Engineer: A tyrosine on a target loop faces several binder side chains at once. The target is the bacterial small ribosomal subunit protein bS6: MERRSNGMNKYESIFIINPELGEEKRKEVIDKIKAVITSSGGNLLGLDEWGVRRLAYPVKGCEEGYYCFLNLEAIPAVIESLERNYRTIEEIIKYLSVRIEERKPKPKKIKPKRYRPRIKQEYGNRRYESRRYERR

The starting binder is a nanobody, numbered sequentially along its chain: QVQLQESGGGLVQAGGSLRLSCAASGYTSSILNMGWYRQAPGKEREFVAAIDALGDINYADSVKGRFTISRDNAKNTVYLQMNSLKPEDTAVYYCAAELIRGPGELYWGQGTQVTVSS

Here is the predicted structure of the unmutated complex.
């Protein structure tokens, strides 16, 4: 009965929603994605709404996007279903899922970096008050 | 972490061509998109071209039709073919990557100088 048995992997998954979408419609998209994971047998470990952020470059006519970040455990078939839904939901303008390996990460070097990777607790929706971008 | 190594810059006559390369190493499976920016002296860094993990490509209007971005997934390398170069294309060209965990934040290469003489 142990979840750590065969076949379950840890994933990080991001999806970016058209920032012009109203709050209620956005919640429907997010709830649909959560339902896809659970109905396919995945274990949703967390969902962070990072809110509206400027994109590095325009995507599908948008210069900003509403970023959502997921942690989950799943067999690969669940990820295939998740990404199929990402592709078919028109309001989702970009996405990526990454398998998280359980091996220890390599030690960081002291050399200066252009950016440091953020640790996950830094991405709580605190920094970006999404309501300022929701509807004008 | 992701590390980016640029190459291919140099001096070229107007109307000529150069091909820039950017090799990514480290945790490359987390890359959401890769692209090129450029910065001329006294100007802000500006977007040139990008390709994302799904293969979608975007160009700045100023380079459309002259520059072509492409990706070799087997080598985790992105290329920028620059044709019909103009003196106005003179700049330091930077490879950049956006990662899944740092949305909106870019990791930058060291930059490579492109100089187009008339």
């Amino acid at each position: 009965m142990e979840r750590r048995s065969n076949g379950m992997n840890k994933y990080e998954s991001i999806f970016i929603i058209n920032p012009e979408l109203g709050e209620e419609k956005r919640k429907e998209v997010i709830d649909k994605i959560k339902a896809v994971i659970t109905s396919s047998g995945g274990n949703l470990l967390g969902l962070d709404e990072w809110g509206v952020r400027r994109l590095a470059y325009p995507v599908k006519g948008c210069e900003e996007g509403y970023y959502c970040f997921l942690n989950l455990e799943a067999i690969p078939a669940v990820i295939e279903s998740l990404e199929r839904n990402y592709r078919t939901i028109e309001e989702i303008i970009k996405y990526l899922s990454v398998r998280i390996e359980e091996r220890k990460p390599k030690p960081k070097k002291i050399k200066p970096k252009r950016y440091r990777p953020r640790i996950k607790q830094e991405y709580g929706n605190r920094r970006y008050e999404s309501r300022r971008y929701e509807r004008r | 972490q992701v590390q980016l190594q640029e190459s291919g810059g140099g001096l070229v006559q107007a109307g000529g061509s150069l091909r820039l390369s950017c090799a990514a190493s480290g945790y490359t499976s987390s890359i959401l998109n890769m692209g090129w920016y450029r910065q001329a002296p006294g100007k802000e860094r500006e977007f040139v071209a990008a390709i994302d993990a799904l293969g979608d490509i975007n160009y700045a209007d100023s380079v459309k039709g002259r520059f072509t971005i492409s990706r070799d997934n087997a080598k985790n390398t992105v290329y920028l073919q620059m044709n019909s170069l103009k003196p106005e294309d003179t700049a330091v060209y930077y490879c950049a990557a956006e990662l899944i965990r740092g949305p909106g934040e870019l990791y930058w290469g060291q930059g490579t100088q492109v100089t187009v003489s008339s």

Analyst: That is the target's Tyr57, and the site extends from its loop across neighbouring strands. Every structure and binding effect here is computed, not observed.

Engineer: The first trial is I100L+L106P, both in CDR3. Is this a better binder than the parent sequence?

Analyst: No, it is predicted to be poorer. The binder's Ile100 lies against the target's Ser13, Ile14 and Leu96, and its Leu106 against Ala56. The variant has no reliable pose. Altered branching or proline's rigidity could be responsible.

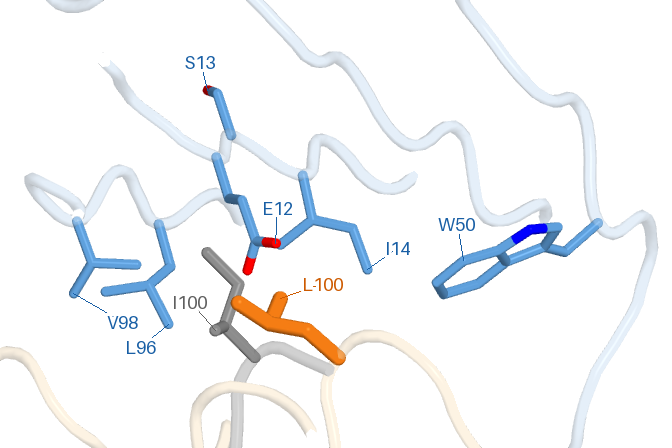
I100L near target Ile14 and Leu96, with the old side chain gray, the new one orange and target residues blue. The close-ups each come from a single predicted structure, whose polar contacts are dashed; the discussion ignores those that don't recur across predictions.

Engineer: What is the expected effect of S29F, in CDR1?

Analyst: It is expected to diminish binding greatly. Ser29 only grazes the target's Val98, and the variant finds no dependable placement. A rigid ring may be awkward at this edge.

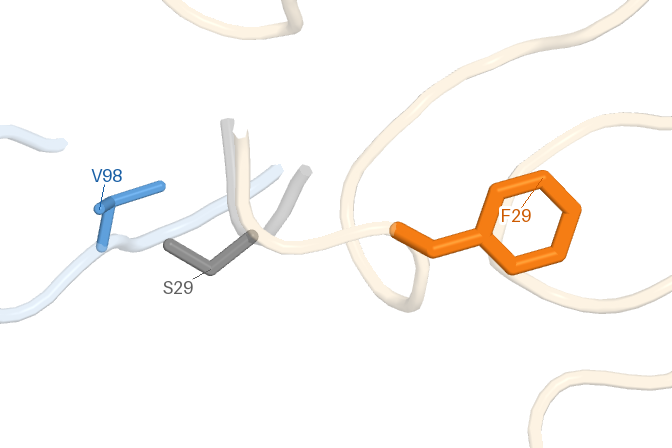
S29F overlaid on the parent pose, beside target Val98.

Engineer: Does I31D+L106R, in CDR1 and CDR3, gain or lose affinity?

Analyst: It loses a great deal of predicted affinity. Ile31 brushes the target's Leu96, Leu106 covers Ala56, and the variant's pose is uncertain. Both changes put charge beside nonpolar surface, so either could be costly.

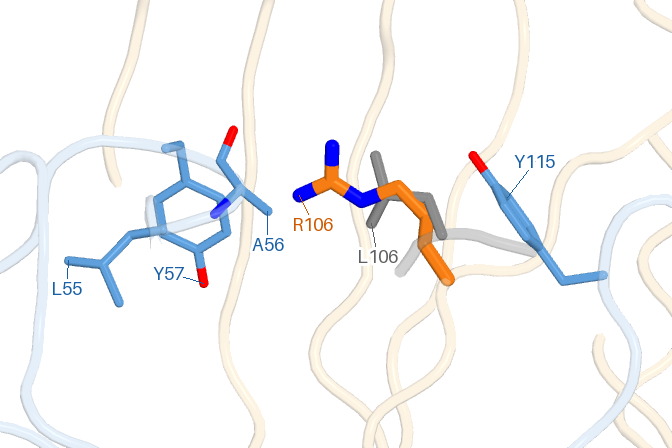
L106R overlaid on the parent pose, near target Ala56 and Tyr57.

Engineer: Would G102L, in CDR3, be an upgrade?

Analyst: No, the prediction is more of a wash. The pose moves, but neither glycine nor leucine keeps steady contact with the target. The parent sequence stays.

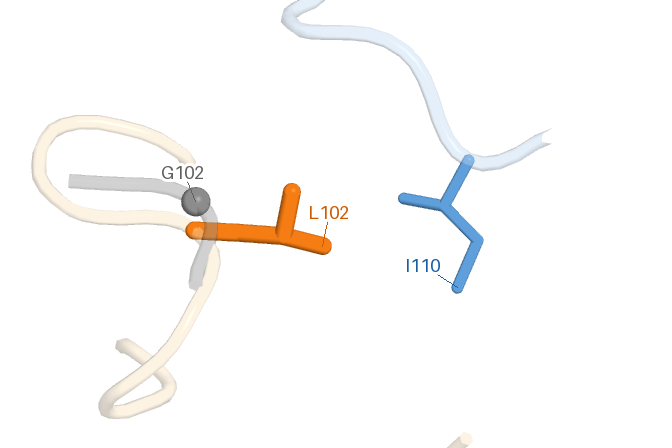
G102L near target Ile110, with the old binder overlaid on the new pose.

Engineer: How does predicted affinity respond to S29M?

Analyst: It falls. Serine's light touch on the target's Val98 gives way to an unresolved pose. Methionine is flexible but long, and may also fit poorly here.

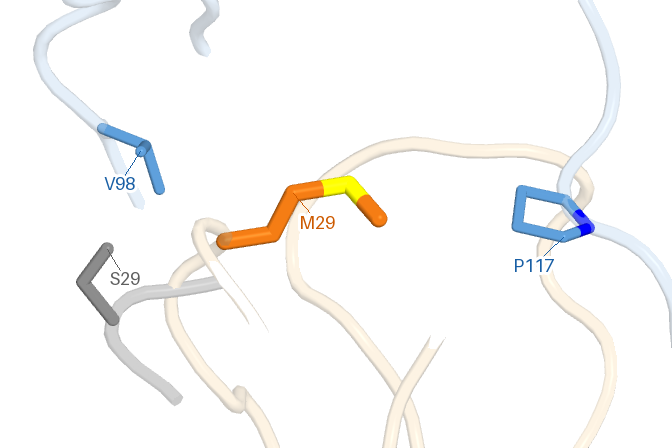
S29M overlaid on the parent pose, with target Val98 and Pro117.

Engineer: How does N58R, in CDR2, stack up against the parent sequence?

Analyst: Behind it, by prediction. Asn58 rests against the target's Tyr57. Arginine can pair well with aromatic rings, but this variant has no trustworthy pose, so perhaps the compact amide fits better.

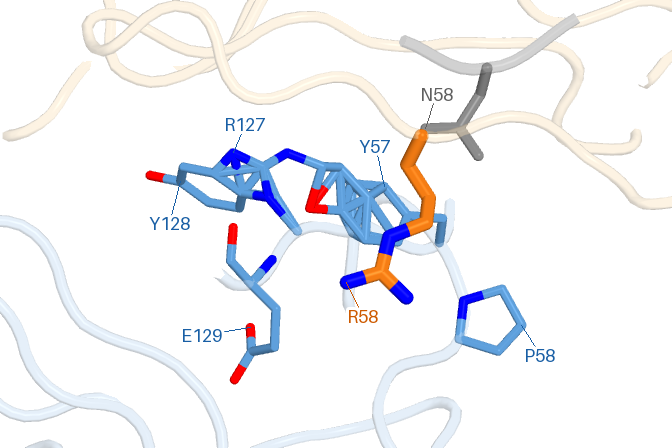
N58R beside target Tyr57 and Pro58.

Engineer: Does N33W, in CDR1, make a better binder?

Analyst: Yes, it is predicted to be better. Asn33 meets only the target's Tyr57, while tryptophan reaches Ala56 too. Its broad ring plausibly buries more of that loop, although the binder shifts and its Asp52 stops resting against the target's Lys94. N33W joins the parent sequence.

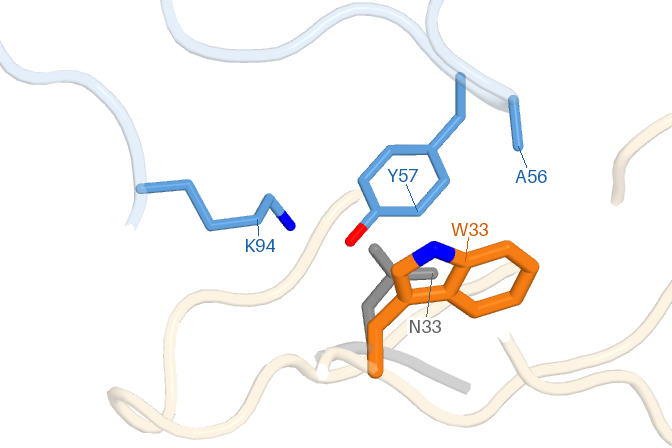
N33W with target Ala56, Tyr57 and Lys94.

Engineer: What should R101L, in CDR3, do to binding?

Analyst: It is expected to diminish it. Arg101 forms a salt bridge with the target's Glu12 and lies against Phe69 and Pro107. In a shifted pose, leucine still touches Glu12 and Phe69 but cannot pair with the charge, which likely explains the loss.

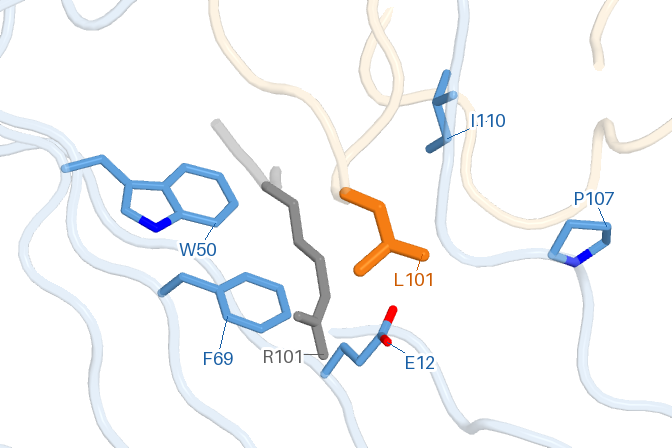
R101L among target Glu12, Phe69 and Pro107.

Engineer: Is affinity gained or lost with D52W+E98R, in CDR2 and CDR3?

Analyst: Much is lost, according to the prediction. In the current parent sequence, Asp52 forms a salt bridge with the target's Lys94, and Glu98 just reaches Tyr67. The variant has no credible pose. Losing that bridge or reversing the charge at 98 might each do harm, and this trial cannot separate them.

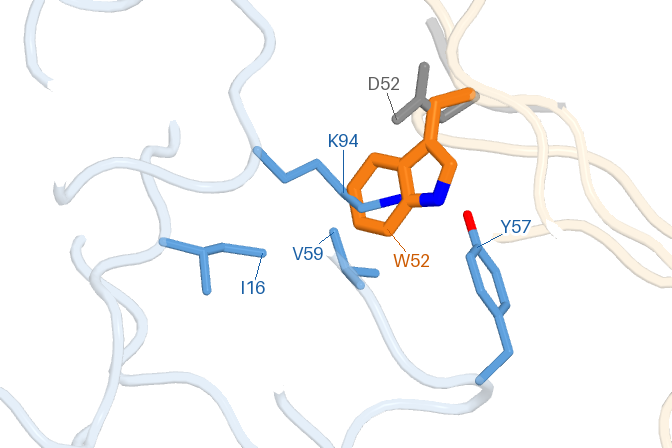
D52W overlaid on the parent pose, near target Tyr57 and Lys94.

Engineer: Suppose L54Q goes into CDR2. Is that an upgrade?

Analyst: Yes, a large predicted upgrade. Leu54 leans on the target's Tyr95. As the pose adjusts, glutamine keeps that contact and adds a hydrogen bond to the Tyr95 backbone. Satisfying a polar group on that strand, which leucine's side chain cannot do, probably drives the gain. L54Q is carried forward.

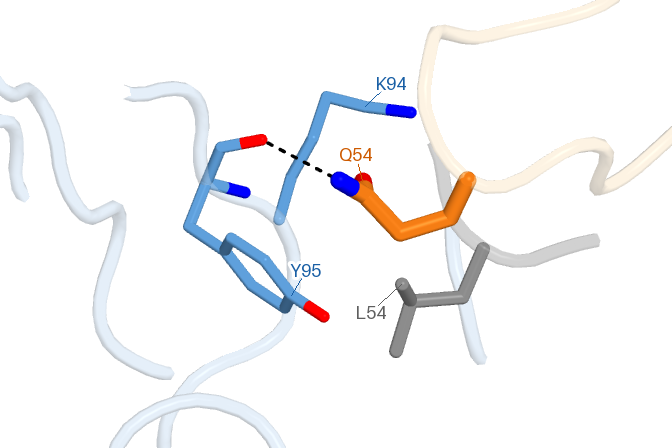
L54Q beside target Lys94 and Tyr95.

Engineer: What happens to predicted affinity with S29L?

Analyst: It holds steady, and Ser29 stays. The pose shifts, but both side chains merely skim the target's Leu96 and Val98. So size alone does not explain the phenylalanine and methionine results. Shape may matter, or the parent sequence, which has since changed.

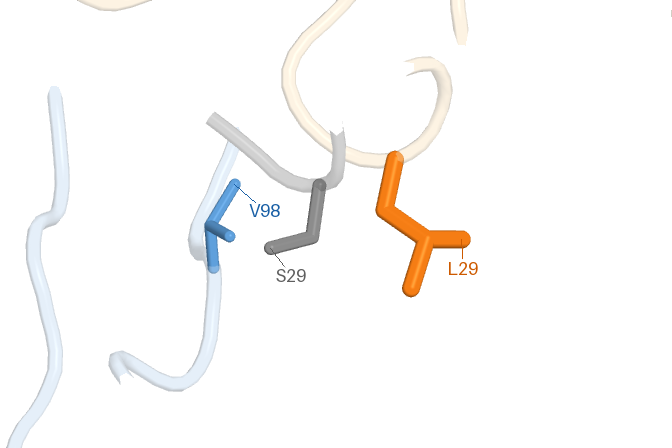
S29L beside target Val98.

Engineer: Where does L32S, in CDR1, stand against the parent sequence?

Analyst: Far behind it in predicted binding. Leu32 sits against the target's Lys94 and Leu96, which serine hardly reaches. The binder moves: its Ile100 loses the target's Glu12 and Phe69, while its Arg45 picks up Gly124. Nonpolar bulk at 32 seems to seat the wider interface.

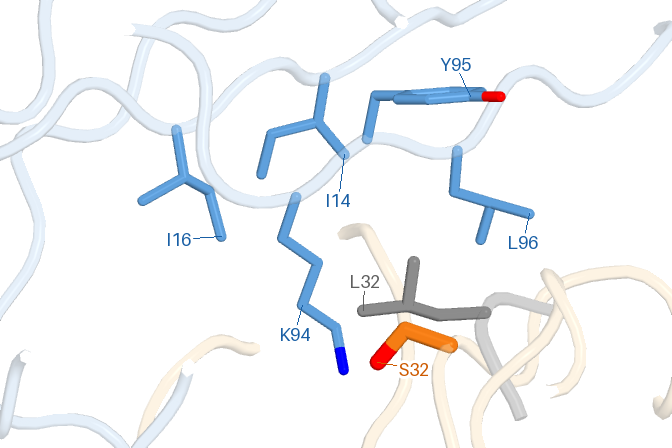
L32S near target Lys94 and Leu96.

Engineer: Is the E98F version a better binder?

Analyst: No, it is predicted to be much poorer. Glu98 now hydrogen bonds to the target's Tyr67, and the variant cannot be placed with confidence. Phenylalanine, like the earlier arginine, lacks a side-chain acceptor for that bond, which may be the problem.

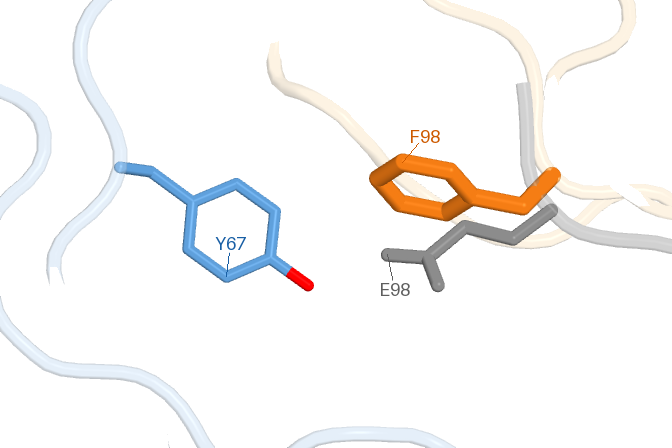
E98F beside target Tyr67.

Engineer: What effect is expected from S30G+P103L, in CDR1 and CDR3?

Analyst: It is expected to enhance binding. Position 30 only brushes the target's Leu96 and Val98 either way. Pro103 contacts the target's Trp50, Arg53 and Tyr67, whereas leucine, in a shifted pose, keeps only Trp50. The contacts do not explain the gain. Both changes allow more backbone freedom, which might help, but neither can be credited alone. Both enter the parent sequence.

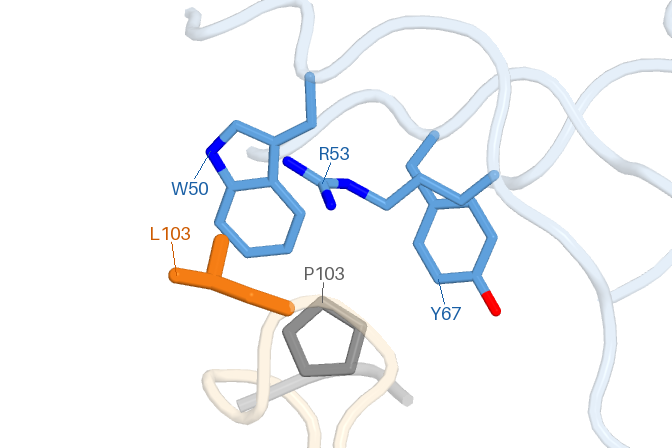
P103L with target Trp50, Arg53 and Tyr67.

Engineer: Does L32V gain or lose affinity?

Analyst: Neither; predicted affinity is about unchanged. The pose moves, but valine holds the contacts with the target's Lys94 and Leu96 that serine mostly gives up. A smaller branched, nonpolar side chain apparently suffices. Leu32 stays.

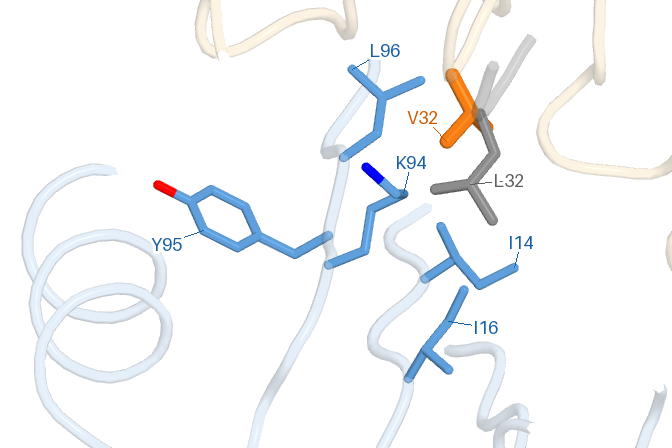
L32V near target Lys94 and Leu96.

Engineer: Would swapping in Y107L, in CDR3, be an upgrade?

Analyst: No, it is predicted to be a wash. The binder shifts, but neither side chain engages the target consistently, so Tyr107 is kept.

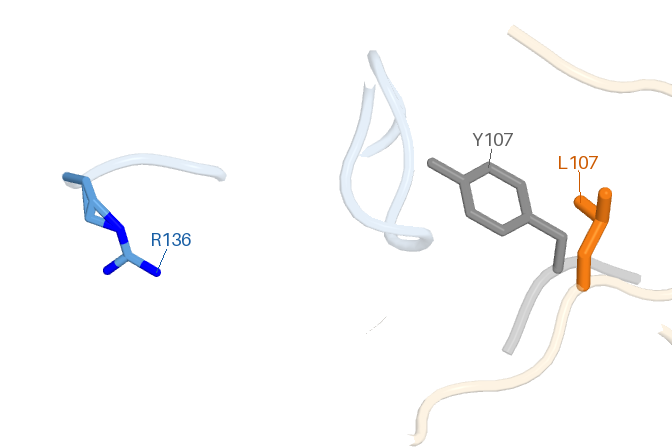
Y107L shown with target Arg136.

Engineer: Which way does predicted affinity move with A50V, in CDR2?

Analyst: It falls. Alanine and valine both contact the target's Tyr57, but the pose changes. The extra methyl groups may crowd a ring already flanked by the binder's Trp33, Phe47 and Asn58. Ala50 stays.

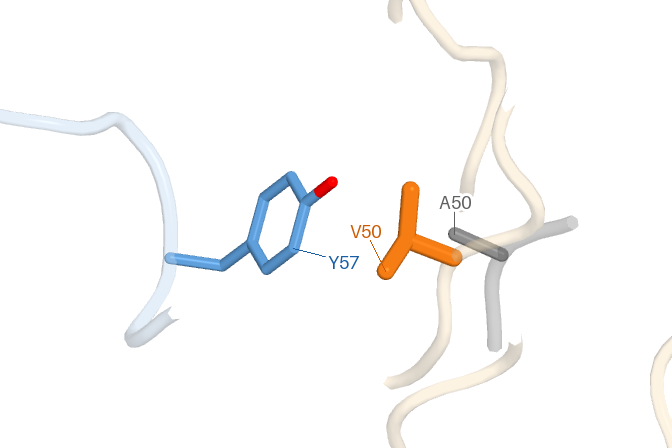
A50V beside target Tyr57.

Engineer: Which design comes out best overall?

Analyst: The one carrying S30G+N33W+L54Q+P103L. It is predicted to bind far better than the start, with a confidently modelled interface. Its sequence is: QVQLQESGGGLVQAGGSLRLSCAASGYTSGILWMGWYRQAPGKEREFVAAIDAQGDINYADSVKGRFTISRDNAKNTVYLQMNSLKPEDTAVYYCAAELIRGLGELYWGQGTQVTVSS

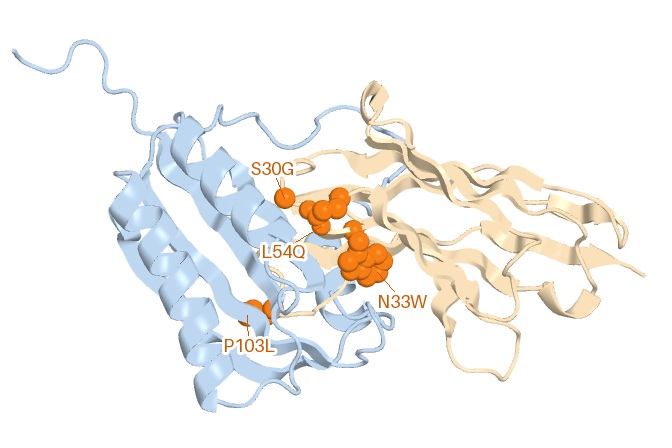
The final complex, with the target pale blue, the binder pale orange and side chains that differ from the start as orange spheres.

Engineer: What does this target want from a binder?

Analyst: At the target's Ala56 and Tyr57, the predictions favor a broad aromatic at binder position 33, a small residue at 50 and asparagine at 58, which also hydrogen bonds to the target's Pro58 backbone. The binder's Phe47 and Leu106 help cover this loop, and its Tyr37 bonds to the Ala56 backbone.

On the strands, they favor leucine or valine at 32 against the target's Lys94 and Leu96, and keeping Ile100 over Ile14 and its neighbours. Leu103 meets the target's Trp50, though its own contribution is unresolved. The polar partners are the binder's Gln54 for the Tyr95 backbone, Glu98 for Tyr67, Arg101 for Glu12 and, with less direct evidence, Asp52 for Lys94.

The predictions argue against serine at 32, valine at 50, arginine at 58, phenylalanine or methionine at 29, and nonpolar replacements at 98 or 101. Leucine at 102 or 107, out of steady contact with the target, offers no predicted gain.